Mutating a minibinder against an MPN domain-containing protein

The binder covered two neighboring parts of an MPN domain-containing protein: the exposed edge of a strand, and a helix bearing both hydrophobic and charged side chains, with its nearby loops. The 69-residue minibinder paired a strand of its own with that edge and laid two helices alongside.

Target sequence: MCPFGIRLPILEPRVVIHEEFVKKLKTKKILIDVDVLAEIFKYFLSKSRMEAACLLRGTMAGEYLVIKDIHKCENSQGSRMHIEVEPIEFCKADKGDGYHVIGWVHSHPNMGVFMSGTDIETQLKSYQSFFPDAIAMVMDPFSKNGLEYAFFRVINEKAKKIDFDYLVRRNEGL

Starting binder: QGGELIFVNPAASDNPVLEEHKIQRIIIKTAYRRILNGEDKDEEYSPEQTQFAKDVAEAQLKKVEEAAQ

Modelled complex:
């Protein structure tokens, strides 16, 4: 059963979960709209082989953080090893449309998908300190295998991959 | 606006690798189509940056299609 009223493909098999196990599920799951992924990929390509960042915008629905939009961080300061989003970008990301900043994504141009020590510190200091469920996304748009990306949260000072699912428009060739 | 949004979890499918490649194909084709429509051309990007983005999107699509074999 989809908590958003969004039609789901058949998710089998059925799993019976006891209420005590449900109460132990503390990590919010992630849903990302495929159109948002396309915009992220397009934006990172426009920055050539330099690191770039977007703020992820969306909402909470039940146990999901739903990524529905981005704010392109044109004022961000990047290097090959880290990127820092300028505070003004958080103000610009507030569009008054009901979506909020729920995390960030930055590119690792042909570097692979991981969080550096600097990325971990940024996630803790600038995101999770204000929104404990905030997510960090990393994308390598130049991967030898096509697109490579993953979502992370910092737990006990270590980056942990967070499972996610997609929102896809039905007529998109599935 | 477009069609109905559906929830997809490739890991739960009979062929997770193939399902993931289908989604990546959609992502890349969508980005490529938006680059072709020129929405970035006049405001944010030079013609050289736009051509670079087109070339990379096409190359990444080929990689995804070859990996699906």
């Amino acid at each position: 059963m989809c908590p958003f009223g969004i039609r789901l493909p058949i998710l089998e098999p059925r799993v019976v979960i006891h209420e005590e196990f449900v109460k132990k599920l503390k990590t919010k799951k992630i849903l990302i709209d495929v159109d948002v992924l396309a915009e992220i990929f397009k934006y990172f390509l426009s920055k050539s082989r330099m690191e770039a960042a977007c703020l992820l915008r969306g909402t909470m629905a039940g146990e999901y953080l739903v990524i529905k939009d981005i704010h392109k961080c044109e004022n961000s300061q990047g290097s090959r090893m880290h990127i820092e989003v300028e505070p003004i970008e958080f103000c610009k990301a507030d569009k008054g449309d009901g979506y909020h900043v729920i995390g960030w994504v930055h590119s690792h141009p042909n570097m692979g998908v991981f969080m550096s020590g600097t990325d971990i510190e940024t996630q803790l200091k600038s995101y999770q300190s204000f929104f404990p469920d905030a997510i960090a996304m990393v994308m390598d748009p130049f991967s030898k295998n096509g697109l490579e990306y993953a979502f992370f949260r910092v737990i006990n000072e270590k980056a942990k991959k967070i499972d996610f699912d997609y929102l896809v428009r039905r007529n998109e060739g599935l | 606006q477009g069609g109905e949004l559906i929830f997809v979890n490739p890991a739960a499918s009979d062929n997770p690798v193939l399902e993931e490649h289908k989604i990546q194909r959609i992502i890349i084709k969508t980005a490529y189509r938006r680059i072709l429509n020129g929405e970035d051309k006049d405001e944010e990007y030079s013609p050289e940056q736009t051509q670079f983005a087109k070339d990379v999107a096409e190359a990444q699509l080929k990689k995804v299609e070859e990996a699906a074999q």

Every structure and outcome here was computed, and no affinity was measured. Each round mutated the incumbent, the best design up to that point.

Round 1. With alanine in place of Ile6, histidine in place of Glu19 and tryptophan in place of Phe52, predicted affinity fell relative to the incumbent. Ala6, on the binder's strand, kept the backbone hydrogen bond to target Val168 but lost isoleucine's packing against Val168 and Arg170. His19 made no steady contact, while Trp52 added target Leu45. The lost strand packing was a plausible cause, though no mutation was tested alone.

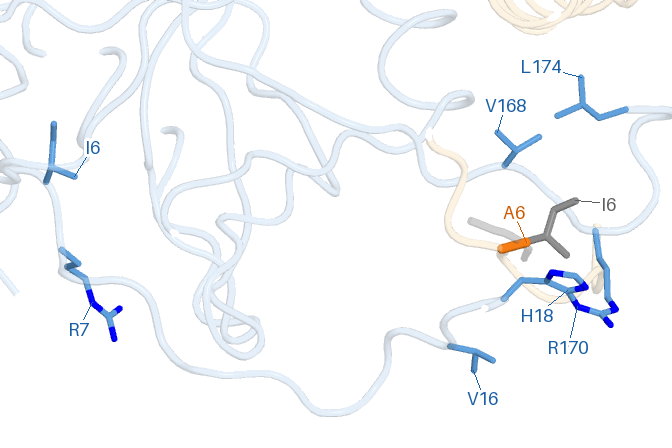
Alanine in place of Ile6 near target Val168 and Arg170, with the old side chain gray, the new one orange and target residues blue. Here and below, any dashes link polar atoms that lie close in one sampled model; a bond that most other predictions lack is treated as absent in the text.

Round 2. The binder with tyrosine in place of Phe52 was expected to bind about as avidly as the incumbent. Either ring, projecting from the second helix, rested on target Ser48 and Phe142, so the added hydroxyl apparently offered little.

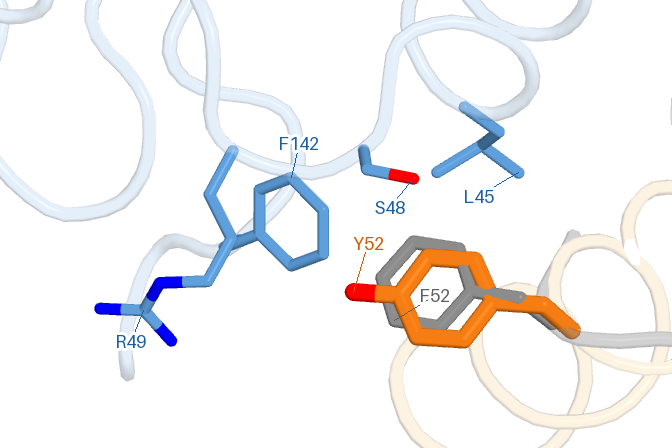
Tyrosine in place of Phe52, with target Leu45, Ser48 and Phe142.

Round 3. With lysine in place of Arg34, the complex was predicted to form about as readily as before. This first-helix position kept its salt bridges to target Asp35 and Glu39, losing a hydrogen bond to the Asp35 backbone. Either positive side chain seemed to suit this acidic patch.

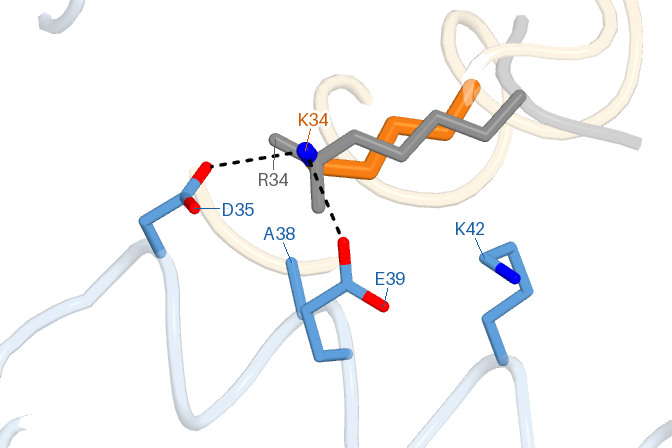
Lysine in place of Arg34, with target Asp35, Glu39 and Lys42.

Round 4. Phenylalanine in place of Ala12 yielded a binder modelled to grip about as firmly as the incumbent. Alanine, in the loop after the strand, had no steady target contact, and the much larger ring only grazed target Lys24. It probably buried too little surface to matter.

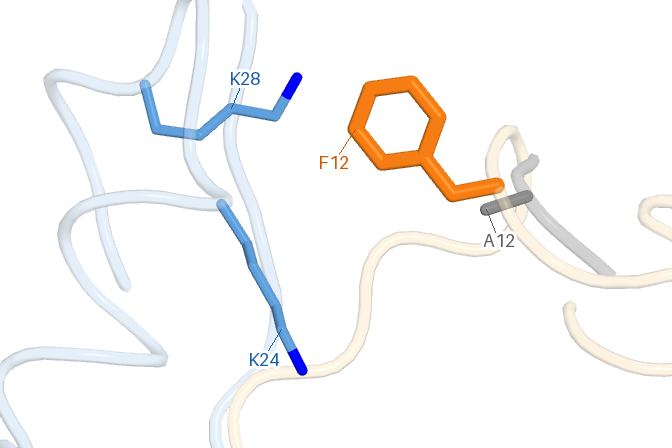
Phenylalanine in place of Ala12, with target Lys24 and Lys28.

Round 5. For the variant with methionine in place of Ile26, predicted affinity stayed roughly level. From the first helix, the flexible methionine still touched target Val34 and exchanged Leu174 for Val168, Glu172 and Gly173. Reaching more residues did not by itself improve the design.

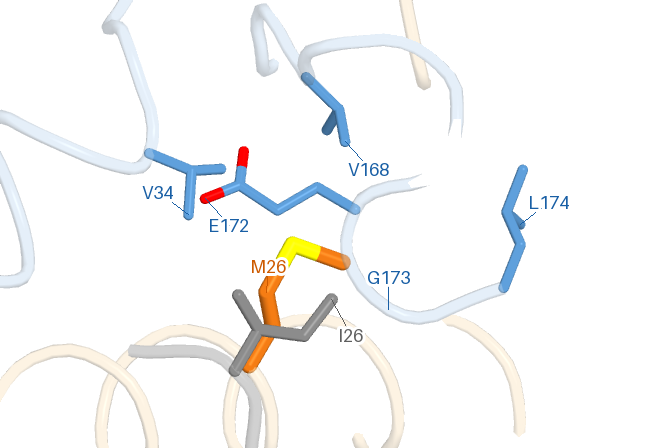
Methionine in place of Ile26, with target Val34, Val168 and Glu172 through Leu174.

Round 6. A binder with leucine in place of Phe7, tyrosine in place of Asn9 and phenylalanine in place of Ala12 was predicted to bind about as avidly as the incumbent. Leu7 stayed against target Leu31 but traded Tyr64 and Asp165 for Val15 and Leu167. Tyr9 lay against target Asp165, as asparagine had, and Phe12 found no lasting partner.

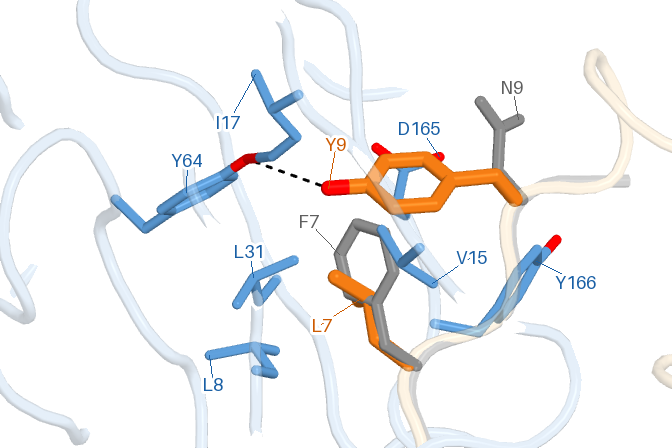
Leucine in place of Phe7 and tyrosine in place of Asn9, with target Val15, Leu31, Tyr64 and Asp165.

Round 7. With threonine in place of Ile35, the modelled complex formed about as readily as the incumbent's. Isoleucine, in the first helix, had leaned on target Lys42, which the smaller threonine hardly reached. Meanwhile binder Glu43 gained a hydrogen bond to target Ser46. Either the lost packing mattered little or such shifts offset it.

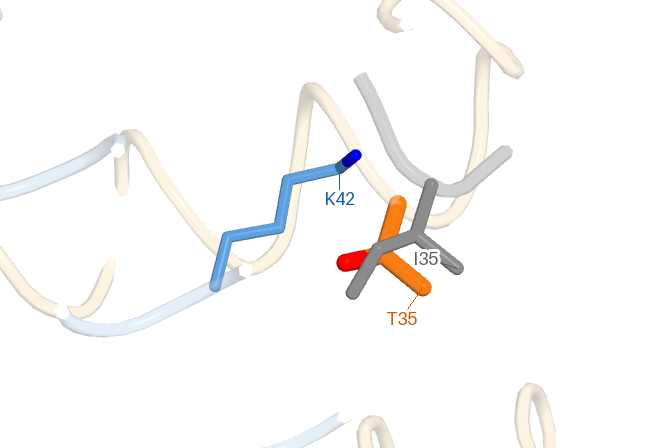
Threonine in place of Ile35, beside target Lys42.

Round 8. Valine in place of Leu5, phenylalanine in place of Ala53 and isoleucine in place of Val56 yielded a binder predicted to grip far less firmly. All kept their target partners: Leu167 and Arg169 for Val5, Leu45 for Phe53 (which added Ser46), and Leu45 and Phe142 for Ile56. Elsewhere, binder Gln24 and Ile26 lost packing on target Leu147 and Val34, respectively. A bulky ring replacing alanine might have displaced the helices, but the contacts did not clearly explain so large a drop.

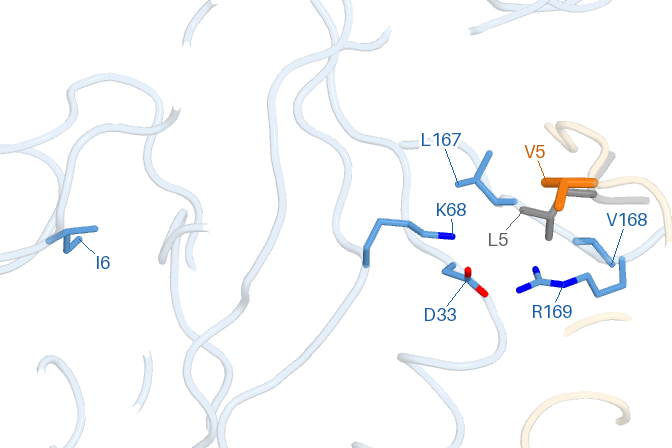
Valine in place of Leu5, with target Leu167, Val168 and Arg169.

Round 9. With proline in place of Phe7, leucine in place of Ala12 and lysine in place of Gln24, predicted affinity rose, and this variant became the incumbent. Pro7 left target Leu31, Tyr64 and Asp165 for Ile17 and Leu167, and Leu12 reached target Lys24. The binder's own Lys24 kept glutamine's hydrogen bond to the target Leu147 backbone while shifting its packing to Tyr149. Proline may have stiffened the strand, and lysine's long chain can lie well against an aromatic ring, but the credit could not be divided.

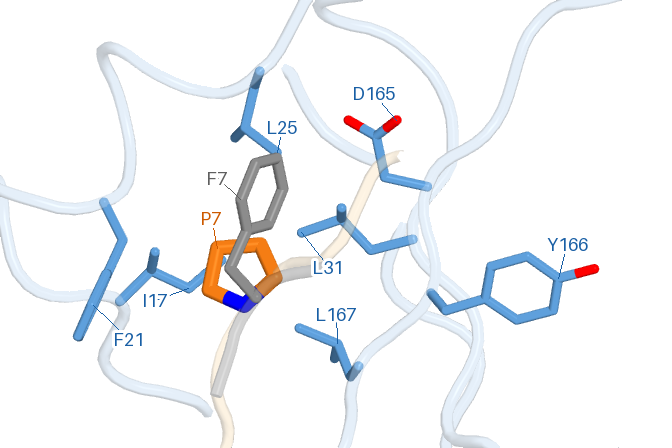
Proline in place of Phe7, with target Ile17, Leu31, Asp165 and Leu167.

Round 10. The binder with phenylalanine in place of Pro7, tyrosine in place of Ala31 and tyrosine in place of Asp42 was expected to bind far less avidly than the new incumbent. Phe7 returned to target Leu31 and Tyr64, and Tyr42, in a loop, made no steady contact. Ala31 had sat against Ala38 and Phe41 on the target helix, whereas Tyr31 touched Phe41, Lys42 and Leu45, and binder Ala53 lost Leu45. Crowding between the helices was a reasonable inference, although removing the proline could also have contributed.

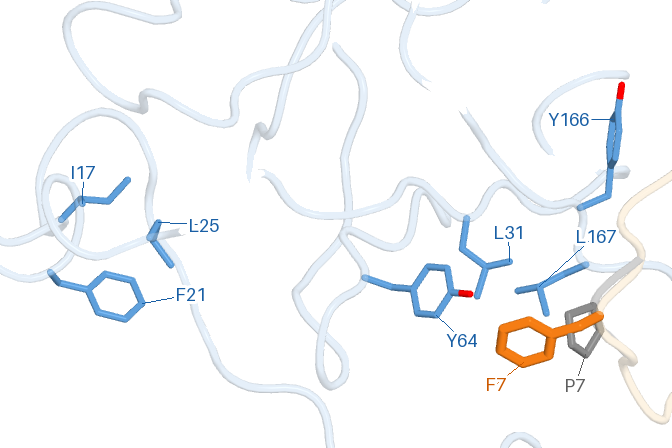
Phenylalanine in place of Pro7, with target Ile17, Leu31, Tyr64 and Leu167.

Round 11. With leucine in place of Val56, the complex was predicted to form more readily, and the mutation was carried forward. Valine, in the second helix, had touched target Leu45 and Phe142, while leucine settled against Phe41. Binder Ile26 also regained target Val34, and binder Tyr45 gained a hydrogen bond to the target Lys42 backbone, though binder Ile28 and Phe52 lost some packing. Leucine branches farther from the backbone than valine or isoleucine and favors helices, which may have allowed a better fit.

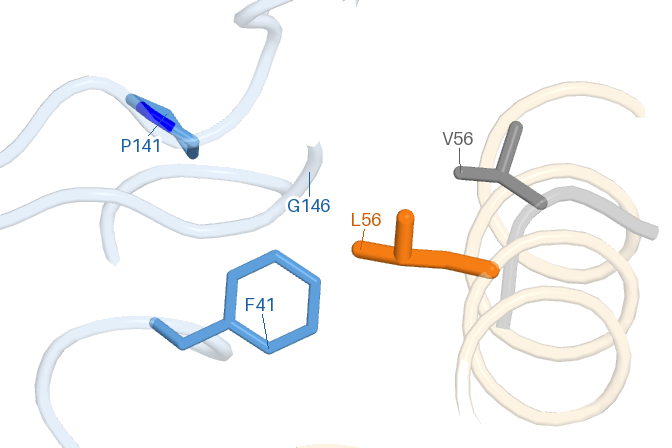
Leucine in place of Val56, with target Phe41, Pro141 and Gly146, and the old binder laid onto the new pose.

Round 12. Leucine in place of Ile23 yielded a binder whose computed grip was about as firm as the incumbent's. Both isomers packed from the first helix onto target Tyr166, suggesting that this ring accepted either hydrophobic shape.

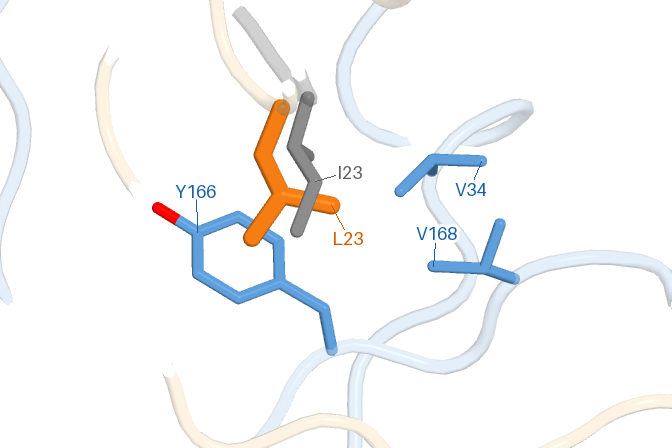
Leucine in place of Ile23, with target Val34, Tyr166 and Val168.

Round 13. For the variant with glutamate in place of Lys63, predicted affinity was essentially unchanged. Lysine, late in the second helix, had hydrogen-bonded to the backbone of target Asn145, and glutamate made no steady contact. That peripheral bond was probably worth little, since water competes for exposed polar groups.

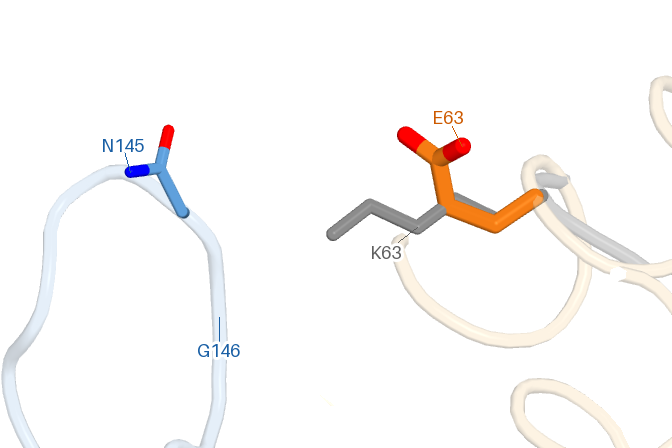
Glutamate in place of Lys63, with target Asn145 and Gly146.

Round 14. The binder with glutamine in place of Glu44 was expected to bind about as avidly as the incumbent. Both side chains, in the loop between the helices, merely brushed target Ser46. The starting design's salt bridge from Glu44 to target Lys72 had already gone, so the charge apparently had little to do.

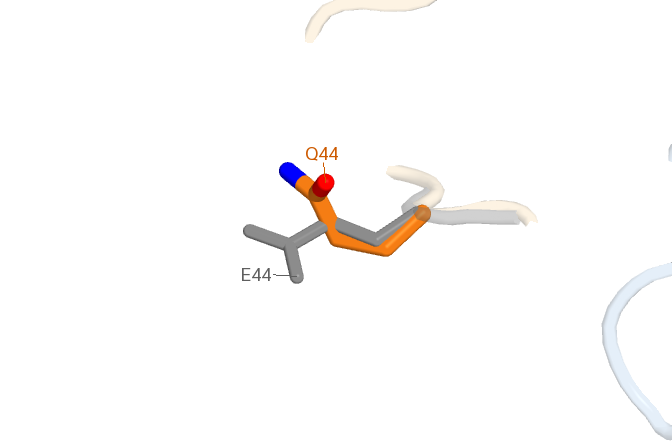
Glutamine in place of Glu44, with no target residue close enough to be drawn.

Round 15. With arginine in place of Leu5, isoleucine in place of Leu12 and serine in place of Asp40, the modelled complex formed far less readily. Arg5 gained salt bridges to target Asp33 and Asp35, but lost leucine's packing on Val15 and Val168 and brought positive charge near Lys68 and Arg169. Ser40 gave up aspartate's salt bridges to target Lys42 and Lys72. Neither residue at position 12 held a steady contact. The changes at positions 5 and 40 were the likelier causes, though neither was isolated.

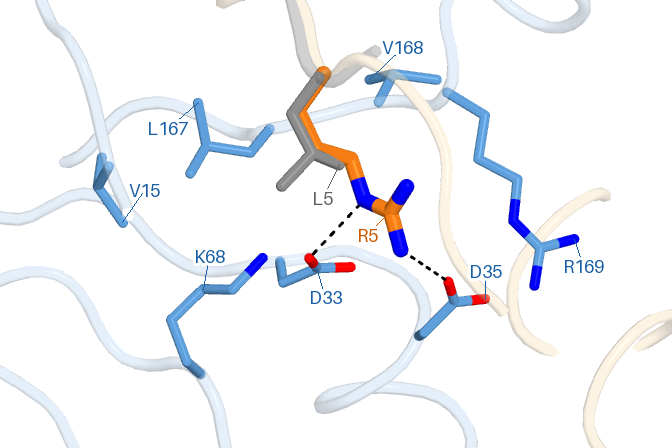
Arginine in place of Leu5, with target Val15, Asp33, Asp35, Lys68 and Arg169.

The best design overall came from round 11 and carried Pro7, Leu12, Lys24 and Leu56. It was predicted to bind far better than the starting binder, with a confidently modelled interface.

Final binder: QGGELIPVNPALSDNPVLEEHKIKRIIIKTAYRRILNGEDKDEEYSPEQTQFAKDLAEAQLKKVEEAAQ

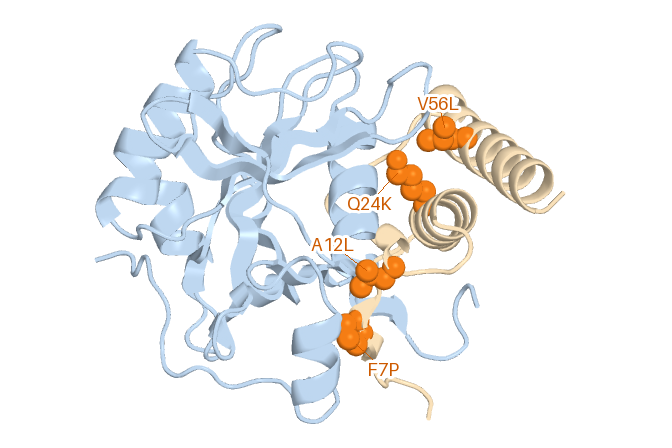
The whole final complex, with the target pale blue, the binder pale orange and side chains that differ from the start as orange spheres.

For this target, the predictions favored a paired strand backed by well-fitted hydrophobic packing. Binder Glu4, Ile6 and Val8 made backbone hydrogen bonds to target Arg170, Val168 and Tyr166, and the best design kept aliphatic side chains at positions 5 and 6, followed by proline. In the helices, binder Ile23 covered target Tyr166, Ile27 lay against Leu37, Ala38, Leu147 and Tyr149, and an aromatic ring at position 52 met Phe142. Leucine at position 56, against target Phe41, was the only mutation to improve the prediction on its own. Around this core, the favored design had a positive residue at position 34 facing target Asp35 and Glu39, and a negative one at 40 facing Lys42 and Lys72, while positions 35, 44 and 63 tolerated change.

The predictions argued against large rings replacing binder Ala31 or Ala53, shrinking Leu5 or Ile6, placing arginine at position 5 and removing the charge of Asp40. Each of these was tested only alongside other mutations, so the cautions remained tentative.